Student: What is the target?

Tutor: It is a Sphaerotilaceae protein containing the C-terminal domain of GspB, a type II secretion system protein. The site spans several strands and their flanking loops, mixing hydrophobic and charged side chains.

Student: Here is the target sequence: MPRLAELPDSTRRDLPKLAISGSVYSDDPASRFVMINGEVMREGARLGPELVLEHIGPRELVLRFRGQRYRQPI

And here is the starting antibody Fv: VH: QVQLQESGPGLVKPSETLSVTCTVSGGSSSDVWILRGWIRQPPGKGLEWIGSILHDGSTNYNPSLKSRVTISVDTSKNQFSLKLSSVTAADTAVYYCARMAVRYRERGGRRTLIIEYHWGQGTLVTVSS VL: DIQMTQSPSTLSASVGDSVTITCRASQSIGFSLAWYQQKPGKAPKLLIYKASTLDSGVPSRFSGSGSGTEFTLTISSLQPDDFATYYCQQKYDGPVTFGQGTKLEIK

Here is the predicted structure of the unmutated complex.
Amino acid sequence: MPRLAELPDSTRRDLPKLAISGSVYSDDPASRFVMINGEVMREGARLGPELVLEHIGPRELVLRFRGQRYRQPI
Amino acid sequence: QVQLQESGPGLVKPSETLSVTCTVSGGSSSDVWILRGWIRQPPGKGLEWIGSILHDGSTNYNPSLKSRVTISVDTSKNQFSLKLSSVTAADTAVYYCARMAVRYRERGGRRTLIIEYHWGQGTLVTVSS
Amino acid sequence: DIQMTQSPSTLSASVGDSVTITCRASQSIGFSLAWYQQKPGKAPKLLIYKASTLDSGVPSRFSGSGSGTEFTLTISSLQPDDFATYYCQQKYDGPVTFGQGTKLEIK
Repeated sequence: MPRLAELPDSTRRDLPKLAISGSVYSDDPASRFVMINGEVMREGARLGPELVLEHIGPRELVLRFRGQRYRQPI
Repeated sequence: QVQLQESGPGLVKPSETLSVTCTVSGGSSSDVWILRGWIRQPPGKGLEWIGSILHDGSTNYNPSLKSRVTISVDTSKNQFSLKLSSVTAADTAVYYCARMAVRYRERGGRRTLIIEYHWGQGTLVTVSS
Repeated sequence: DIQMTQSPSTLSASVGDSVTITCRASQSIGFSLAWYQQKPGKAPKLLIYKASTLDSGVPSRFSGSGSGTEFTLTISSLQPDDFATYYCQQKYDGPVTFGQGTKLEIK
């Protein structure tokens, strides 16, 4: 699974900016959330028309953009 | 119910430090995320964000005010405070405190998030000789 | 800093009308836009966050739309209680900033 920086330039150009200001991690998925662009986001949240927050890890997120999964640090 | 109430002197002399305290009633020890903020509004004008403090103690200040601003929390009194140093007439405004908190709610064996935003009623602080 | 510009500055309408207030950001803020209502002598009240999501208890006659740099607040079937000043807010990047406000006057 590629990191954000490993995505093609054309793909990265189309990604919305994600300002991550913190998170709450738990082994219970129902307890997880991340603060993105000033809003509380949970696993499965749509962050844009083609962007989904797939997984909240303890140190990184897994996102899906146009079907491509990638990981980004918190 | 969570309620926020600002308190402090209504009049501050130029060059002195403006100080306002927000008292929170009805807060929950079960909150897992708490962001506390200050916003001001000069009479007849728009809203200006001053800054915030997260529950972990980290602060974020408006760059236009950053050198003069301190936000602090006293959890034992359920209060948080704003200090703005070296004030001028331009700092005359209604000062609002605000609070955003996240907690969990168990309902039917399912955990959900409750997100609550609250503002105080505001307090006018006038900077005048 | 991201500048938020509202239009119009003042809007007059009758009870029962529909009105639209526009907010423009100086750069893209995605969906990170909130709308507040403020009545004289009161604190602002959150109406809409994430551009289009109504806060709990807000009447459905309020709606928000837009993304990127252009956003709208629509109030359908105006009620006397809707007389207020409306502010947009971004918290996408940099300091939190507000639009300059739109005063809605109801005859």

How do they meet?

Tutor: The heavy chain, HC, covers target Phe33, Met35 and Val40, while the light chain, LC, reaches target Lys17 and Glu39. Numbering is sequential along each chain, and residues without HC or LC belong to the target. Every structure and outcome here is predicted by computer, and no binding has been measured.

Student: Is the variant with HC Trp33 to Tyr, HC Tyr104 to Phe and HC Leu113 to Pro an upgrade or a downgrade?

Tutor: A predicted upgrade, and it becomes the template for further swaps. HC Tyr33 covers less of the strands than tryptophan but hydrogen-bonds to Ser21. HC Phe104 trades a bond to the Ser31 backbone for packing against Val24 and Phe33, while HC Pro113 keeps leucine's contacts and adds Ser31. Better hydrophobic fit may help, though no swap is isolated.

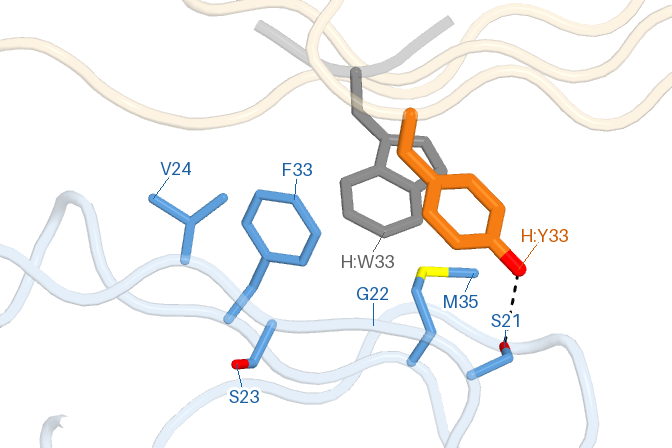
HC Trp33 to Tyr, with the old side chain gray, the new one orange, and target residues including Ser21, Phe33 and Met35 blue. Each close-up shows one of several predicted models, with close polar atoms joined by dashes; the text goes by what most predictions agree on, which may be fewer bonds.

Student: Are HC Asp56 to Asn, HC Ile115 to Val and LC Val96 to Ile bad news for binding?

Tutor: No, good news: predicted binding rises, and this is the new template. HC Val115 rests on Val40 just as isoleucine does, and the other two positions have no stable target contact before or after. The contacts don't explain the gain.

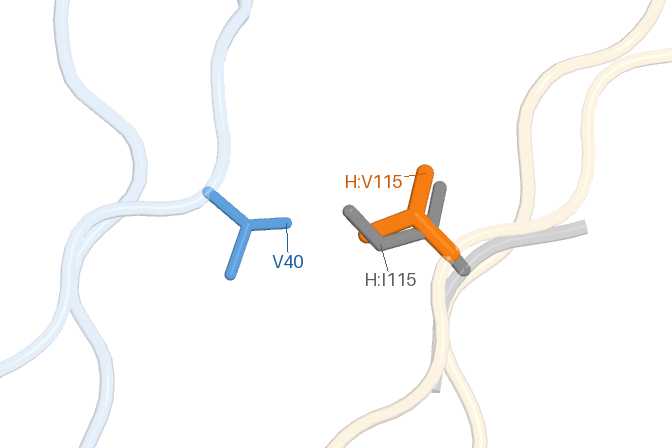
HC Ile115 to Val beside target Val40.

Student: Do HC Tyr117 to Phe and LC Tyr92 to Arg do anything to binding?

Tutor: Yes, they greatly weaken it in the prediction. Removing the HC Tyr117 hydroxyl removes its hydrogen bond to Glu39. LC Arg92 still bonds to the Lys17 backbone, but lies against Asn37 instead of Pro16 and Lys17. Either loss could matter.

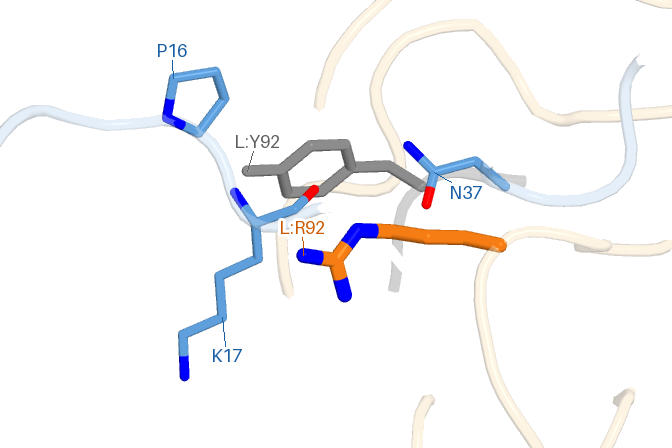
LC Tyr92 to Arg with target Pro16, Lys17 and Asn37.

Student: Upgrade or downgrade for HC Tyr117 to His, LC Phe31 to Lys and LC Lys91 to Met?

Tutor: A predicted downgrade, with a shifted pose. HC His117 misses the Glu39 bond, and LC Lys31 gives up the ring's packing along Arg46, Leu47 and Gly48. LC Met91 bonds to Gly38 through its backbone but cannot replace lysine's salt bridge to Glu39. Depriving that carboxylate of two partners probably contributes.

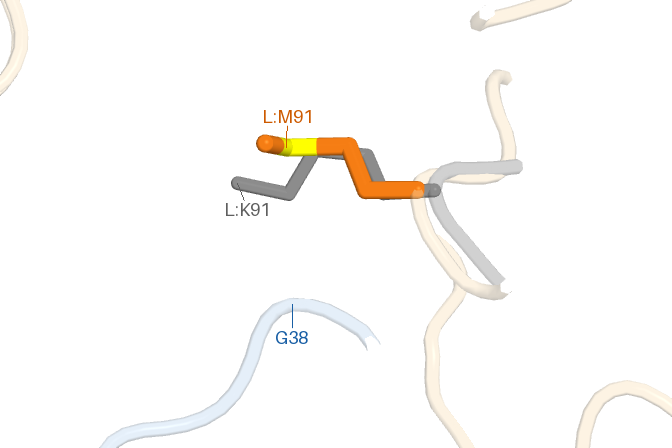
LC Lys91 to Met near target Gly38, with the old binder laid onto the new pose.

Student: Is it bad news to swap HC Arg110 to Leu, HC Arg111 to Trp and HC Pro113 to Ser?

Tutor: Yes, predicted binding suffers badly. In the template, HC Arg110 pairs with Asp28, the HC Arg111 backbone bonds to Ser31, and HC Pro113 sits against Phe33 and Arg42. The variant cannot be placed reliably, so I can only infer that this CDR-H3 stretch misses its charge or proline's stiffness.

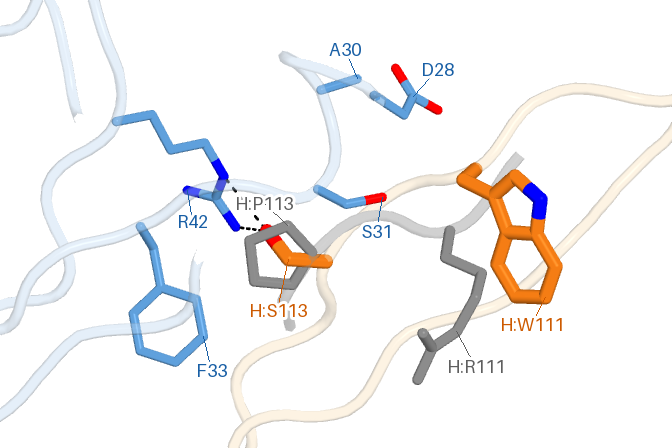
HC Pro113 to Ser and HC Arg111 to Trp, with target Asp28, Ser31, Phe33 and Arg42.

Student: Does binding change at all with HC Val102 to Met, HC Phe104 to Met and LC Lys91 to Asn?

Tutor: Yes, it is predicted to weaken sharply. Flexible methionines replace two residues that fit against Phe33, and asparagine lacks the charge to pair with Glu39. Those are plausible costs, but there is no trustworthy pose to show the new contacts.

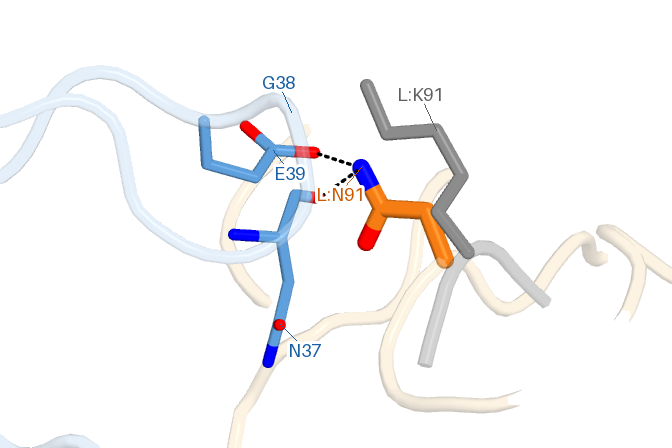
LC Lys91 to Asn with target Asn37, Gly38 and Glu39.

Student: Is HC Leu35 to Asp with LC Gly30 to Tyr a step up or down?

Tutor: A predicted step up, and both swaps enter the template. LC Tyr30 reaches Pro16 and Gly48, where glycine has no lasting contact. Proline rings and exposed backbone make good surfaces for an aromatic ring, which may explain the gain. HC position 35 makes no steady contact either way, though it could act indirectly.

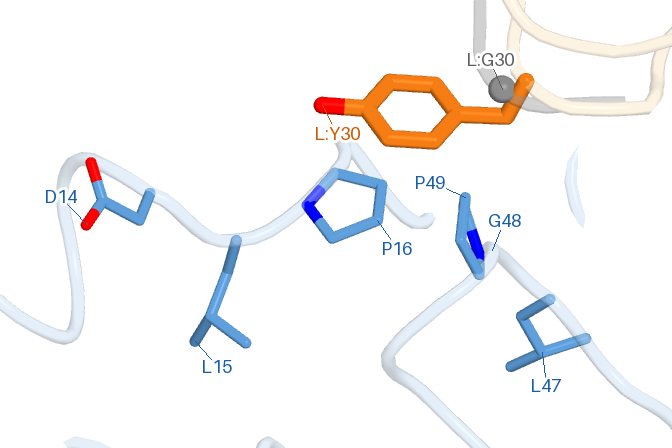
LC Gly30 to Tyr among target Leu15, Pro16, Leu47 and Gly48.

Student: Real talk, are HC Val102 to Ala and LC Tyr92 to Trp bad news?

Tutor: Yes, modelled binding suffers greatly. HC Ala102 only grazes Phe33, where valine packs against it. LC Trp92 moves to Pro16, Leu47 and Asn37, abandoning tyrosine's hydrogen bonds with Lys17. One replacement may be too small and the other too bulky.

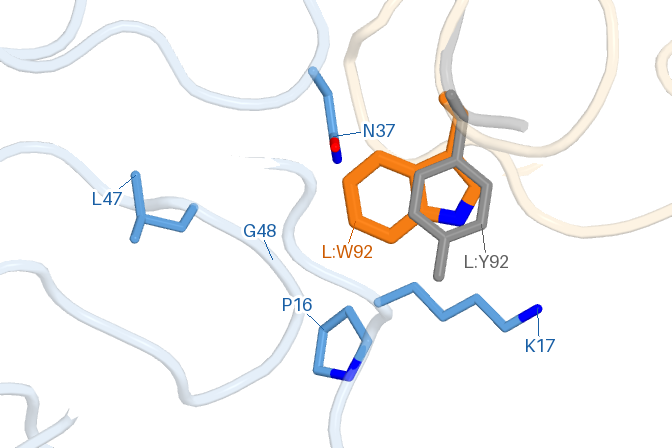
LC Tyr92 to Trp with target Pro16, Lys17, Asn37 and Leu47.

Student: Do HC Tyr117 to Gly, LC Tyr30 to Ser and LC Lys91 to Gly have any effect?

Tutor: Yes, expected binding is far weaker. The swaps strip away two polar partners of Glu39 and the ring against Pro16 and Gly48. Glycines might also loosen the loops, but no dependable pose emerges.

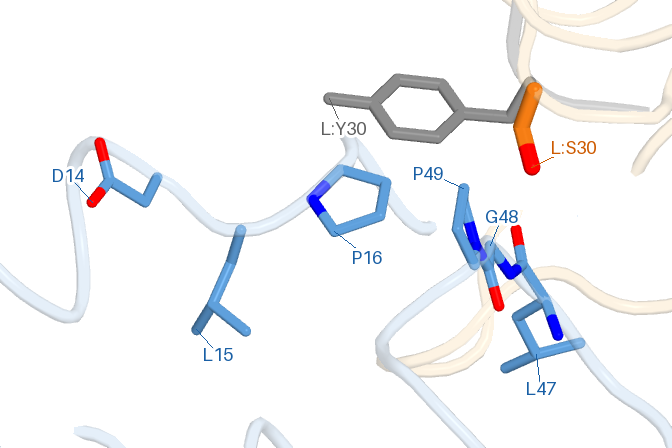
LC Tyr30 to Ser near target Pro16 and Gly48, with the variant laid onto the earlier design's pose.

Student: Are HC Val115 to Arg, LC Tyr30 to Ser and LC Ser32 to Gln an upgrade or a downgrade?

Tutor: A computed downgrade. HC Arg115 exchanges packing on Val40 for a salt bridge to Glu39, while HC Tyr117 loses its bond there. LC Ser30 bonds to the Leu47 backbone in place of the ring's packing, and LC Gln32 makes fuller contact with Asn37. The new polar contacts apparently don't repay what is lost.

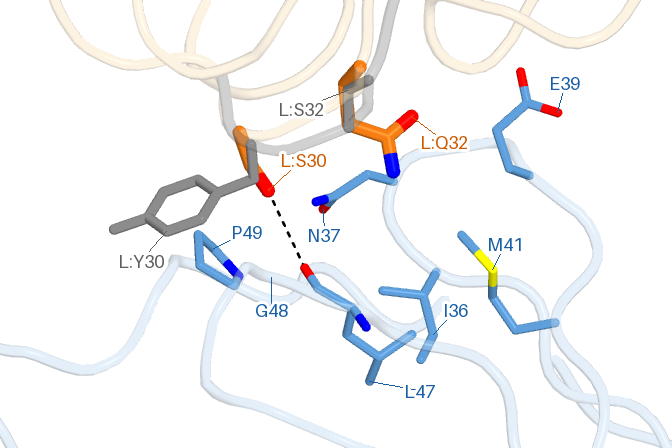
LC Tyr30 to Ser and LC Ser32 to Gln, with target Asn37, Glu39, Leu47 and Gly48.

Student: Is HC Tyr33 to Glu with LC Tyr49 to Thr bad news for binding?

Tutor: No, the prediction is neutral, and the template stays. HC Glu33 lets go of Ser21, Phe33 and Met35, but HC Ile34 and HC His55 pick up Met35, perhaps compensating. LC position 49, in the framework, only brushes Glu39 with either side chain.

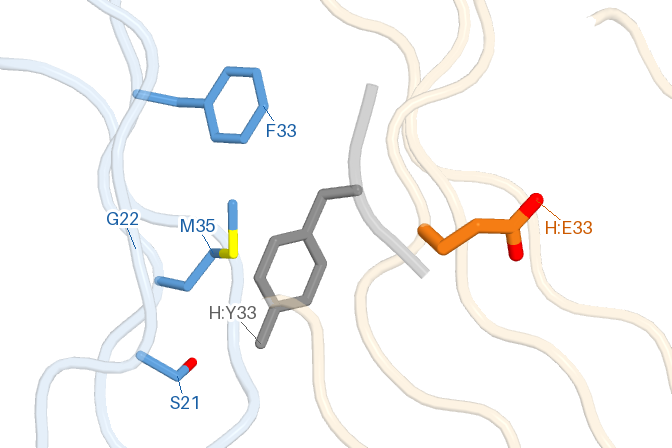
HC Tyr33 to Glu with target Ser21, Phe33 and Met35.

Student: Does HC Tyr33 to Glu do anything alongside HC Met100 to Gly and HC Val115 to Ile?

Tutor: Yes, together they weaken predicted binding severely. HC Glu33 hardly reaches Met35, HC Gly100 loses methionine's contact with it, and HC Ile115 still meets Val40. Since the glutamate is tolerated in the previous variant, suspicion falls on losing methionine, or on thinning the cover of Met35 from two sides.

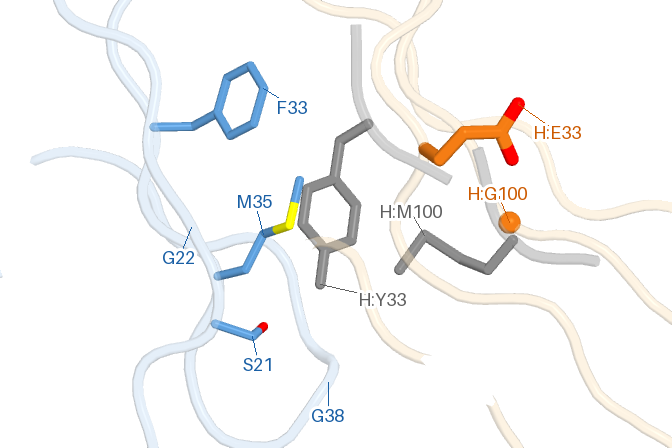
HC Tyr33 to Glu and HC Met100 to Gly, with target Ser21, Phe33, Met35 and Gly38.

Student: Upgrade or downgrade for HC Phe104 to Val and LC Phe31 to Lys?

Tutor: A large predicted downgrade. HC Phe104 covers Val24, Ser31 and Phe33, and LC Phe31 lies along Arg46 to Gly48, but neither replacement holds a contact. Valine probably lacks the reach, and lysine the flat face.

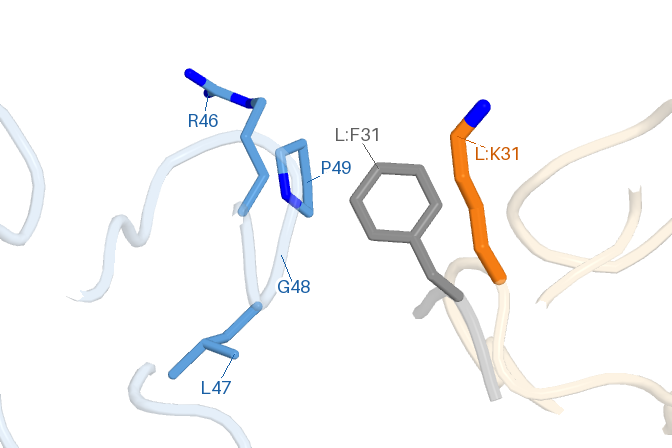
LC Phe31 to Lys beside target Arg46, Leu47, Gly48 and Pro49.

Student: Are HC Tyr117 to Ile and LC Tyr30 to Arg bad news?

Tutor: Yes, computed binding suffers, and the pose moves. HC Ile117 has no hydroxyl to offer Glu39. LC Arg30 bonds to the Leu47 backbone instead of covering Pro16 and Gly48, a trade that also accompanies a decline with serine.

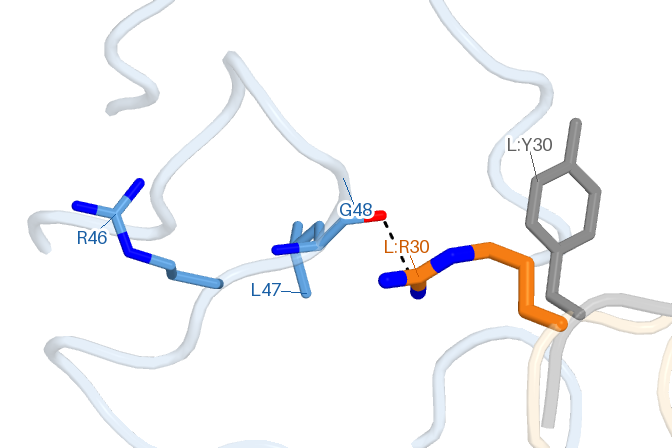
LC Tyr30 to Arg near target Arg46, Leu47 and Gly48, with the old binder laid onto the new pose.

Student: Do HC Tyr33 to Val, HC Pro113 to Gly and LC Tyr92 to Glu affect binding at all?

Tutor: Yes, they weaken it greatly in the prediction. They remove a ring over Ser21 and Met35, the proline against Phe33 and Arg42, and the tyrosine holding Lys17. Lost packing and a floppier loop could both contribute, but the pose is too uncertain to tell.

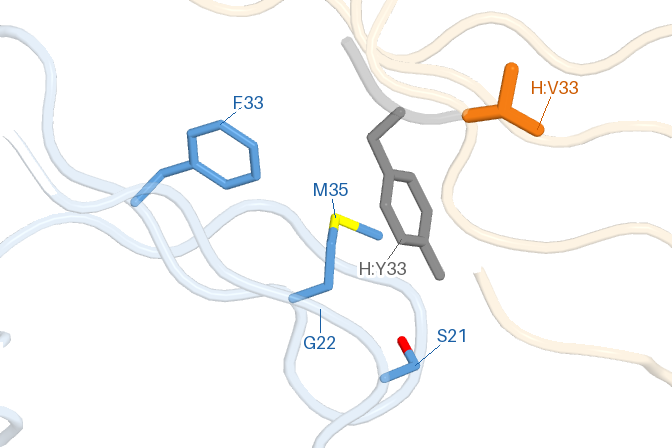
HC Tyr33 to Val with target Ser21, Gly22, Phe33 and Met35.

Student: Which design comes out best?

Tutor: The current template, which is predicted to be far better than the start and has a confidently modelled interface. It carries HC Tyr33, HC Asp35, HC Asn56, HC Phe104, HC Pro113, HC Val115, LC Tyr30 and LC Ile96.

Its sequence is: VH: QVQLQESGPGLVKPSETLSVTCTVSGGSSSDVYIDRGWIRQPPGKGLEWIGSILHNGSTNYNPSLKSRVTISVDTSKNQFSLKLSSVTAADTAVYYCARMAVRFRERGGRRTPIVEYHWGQGTLVTVSS VL: DIQMTQSPSTLSASVGDSVTITCRASQSIYFSLAWYQQKPGKAPKLLIYKASTLDSGVPSRFSGSGSGTEFTLTISSLQPDDFATYYCQQKYDGPITFGQGTKLEIK

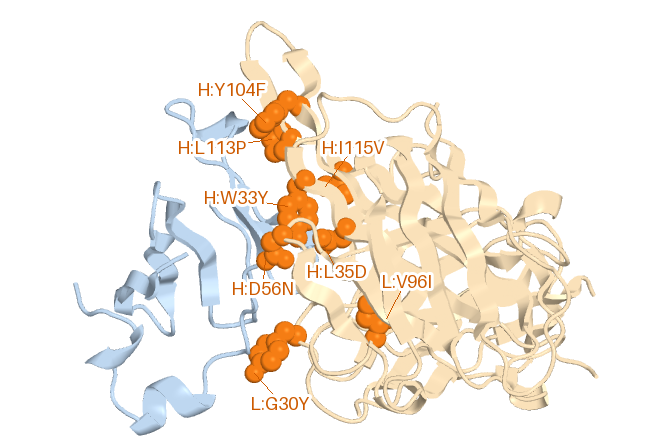
The final complex, with the target pale blue, the binder pale orange, and side chains that differ from the start as orange spheres.

Student: So what does this target want from a binder?

Tutor: The swaps come in groups, so preferences at single positions are inferences. The predictions favor hydrophobic cover over Val24, Phe33, Met35 and Val40, supplied by HC Met100, HC Val102, HC Phe104, HC Pro113 and HC Val115. They favor a hydroxyl and a positive charge for Glu39, from HC Tyr117 and LC Lys91, with HC Arg110 near Asp28. Along the target loops around Pro16, Lys17 and Gly48, they favor the aromatic rings of LC Tyr30, LC Phe31 and LC Tyr92.

HC position 33 seems more forgiving. Elsewhere, the predictions argue against cutting the packing residues down to alanine or glycine, removing the partners of Glu39, enlarging LC Tyr92, or trading those LC rings for polar or charged side chains, even when a new hydrogen bond forms.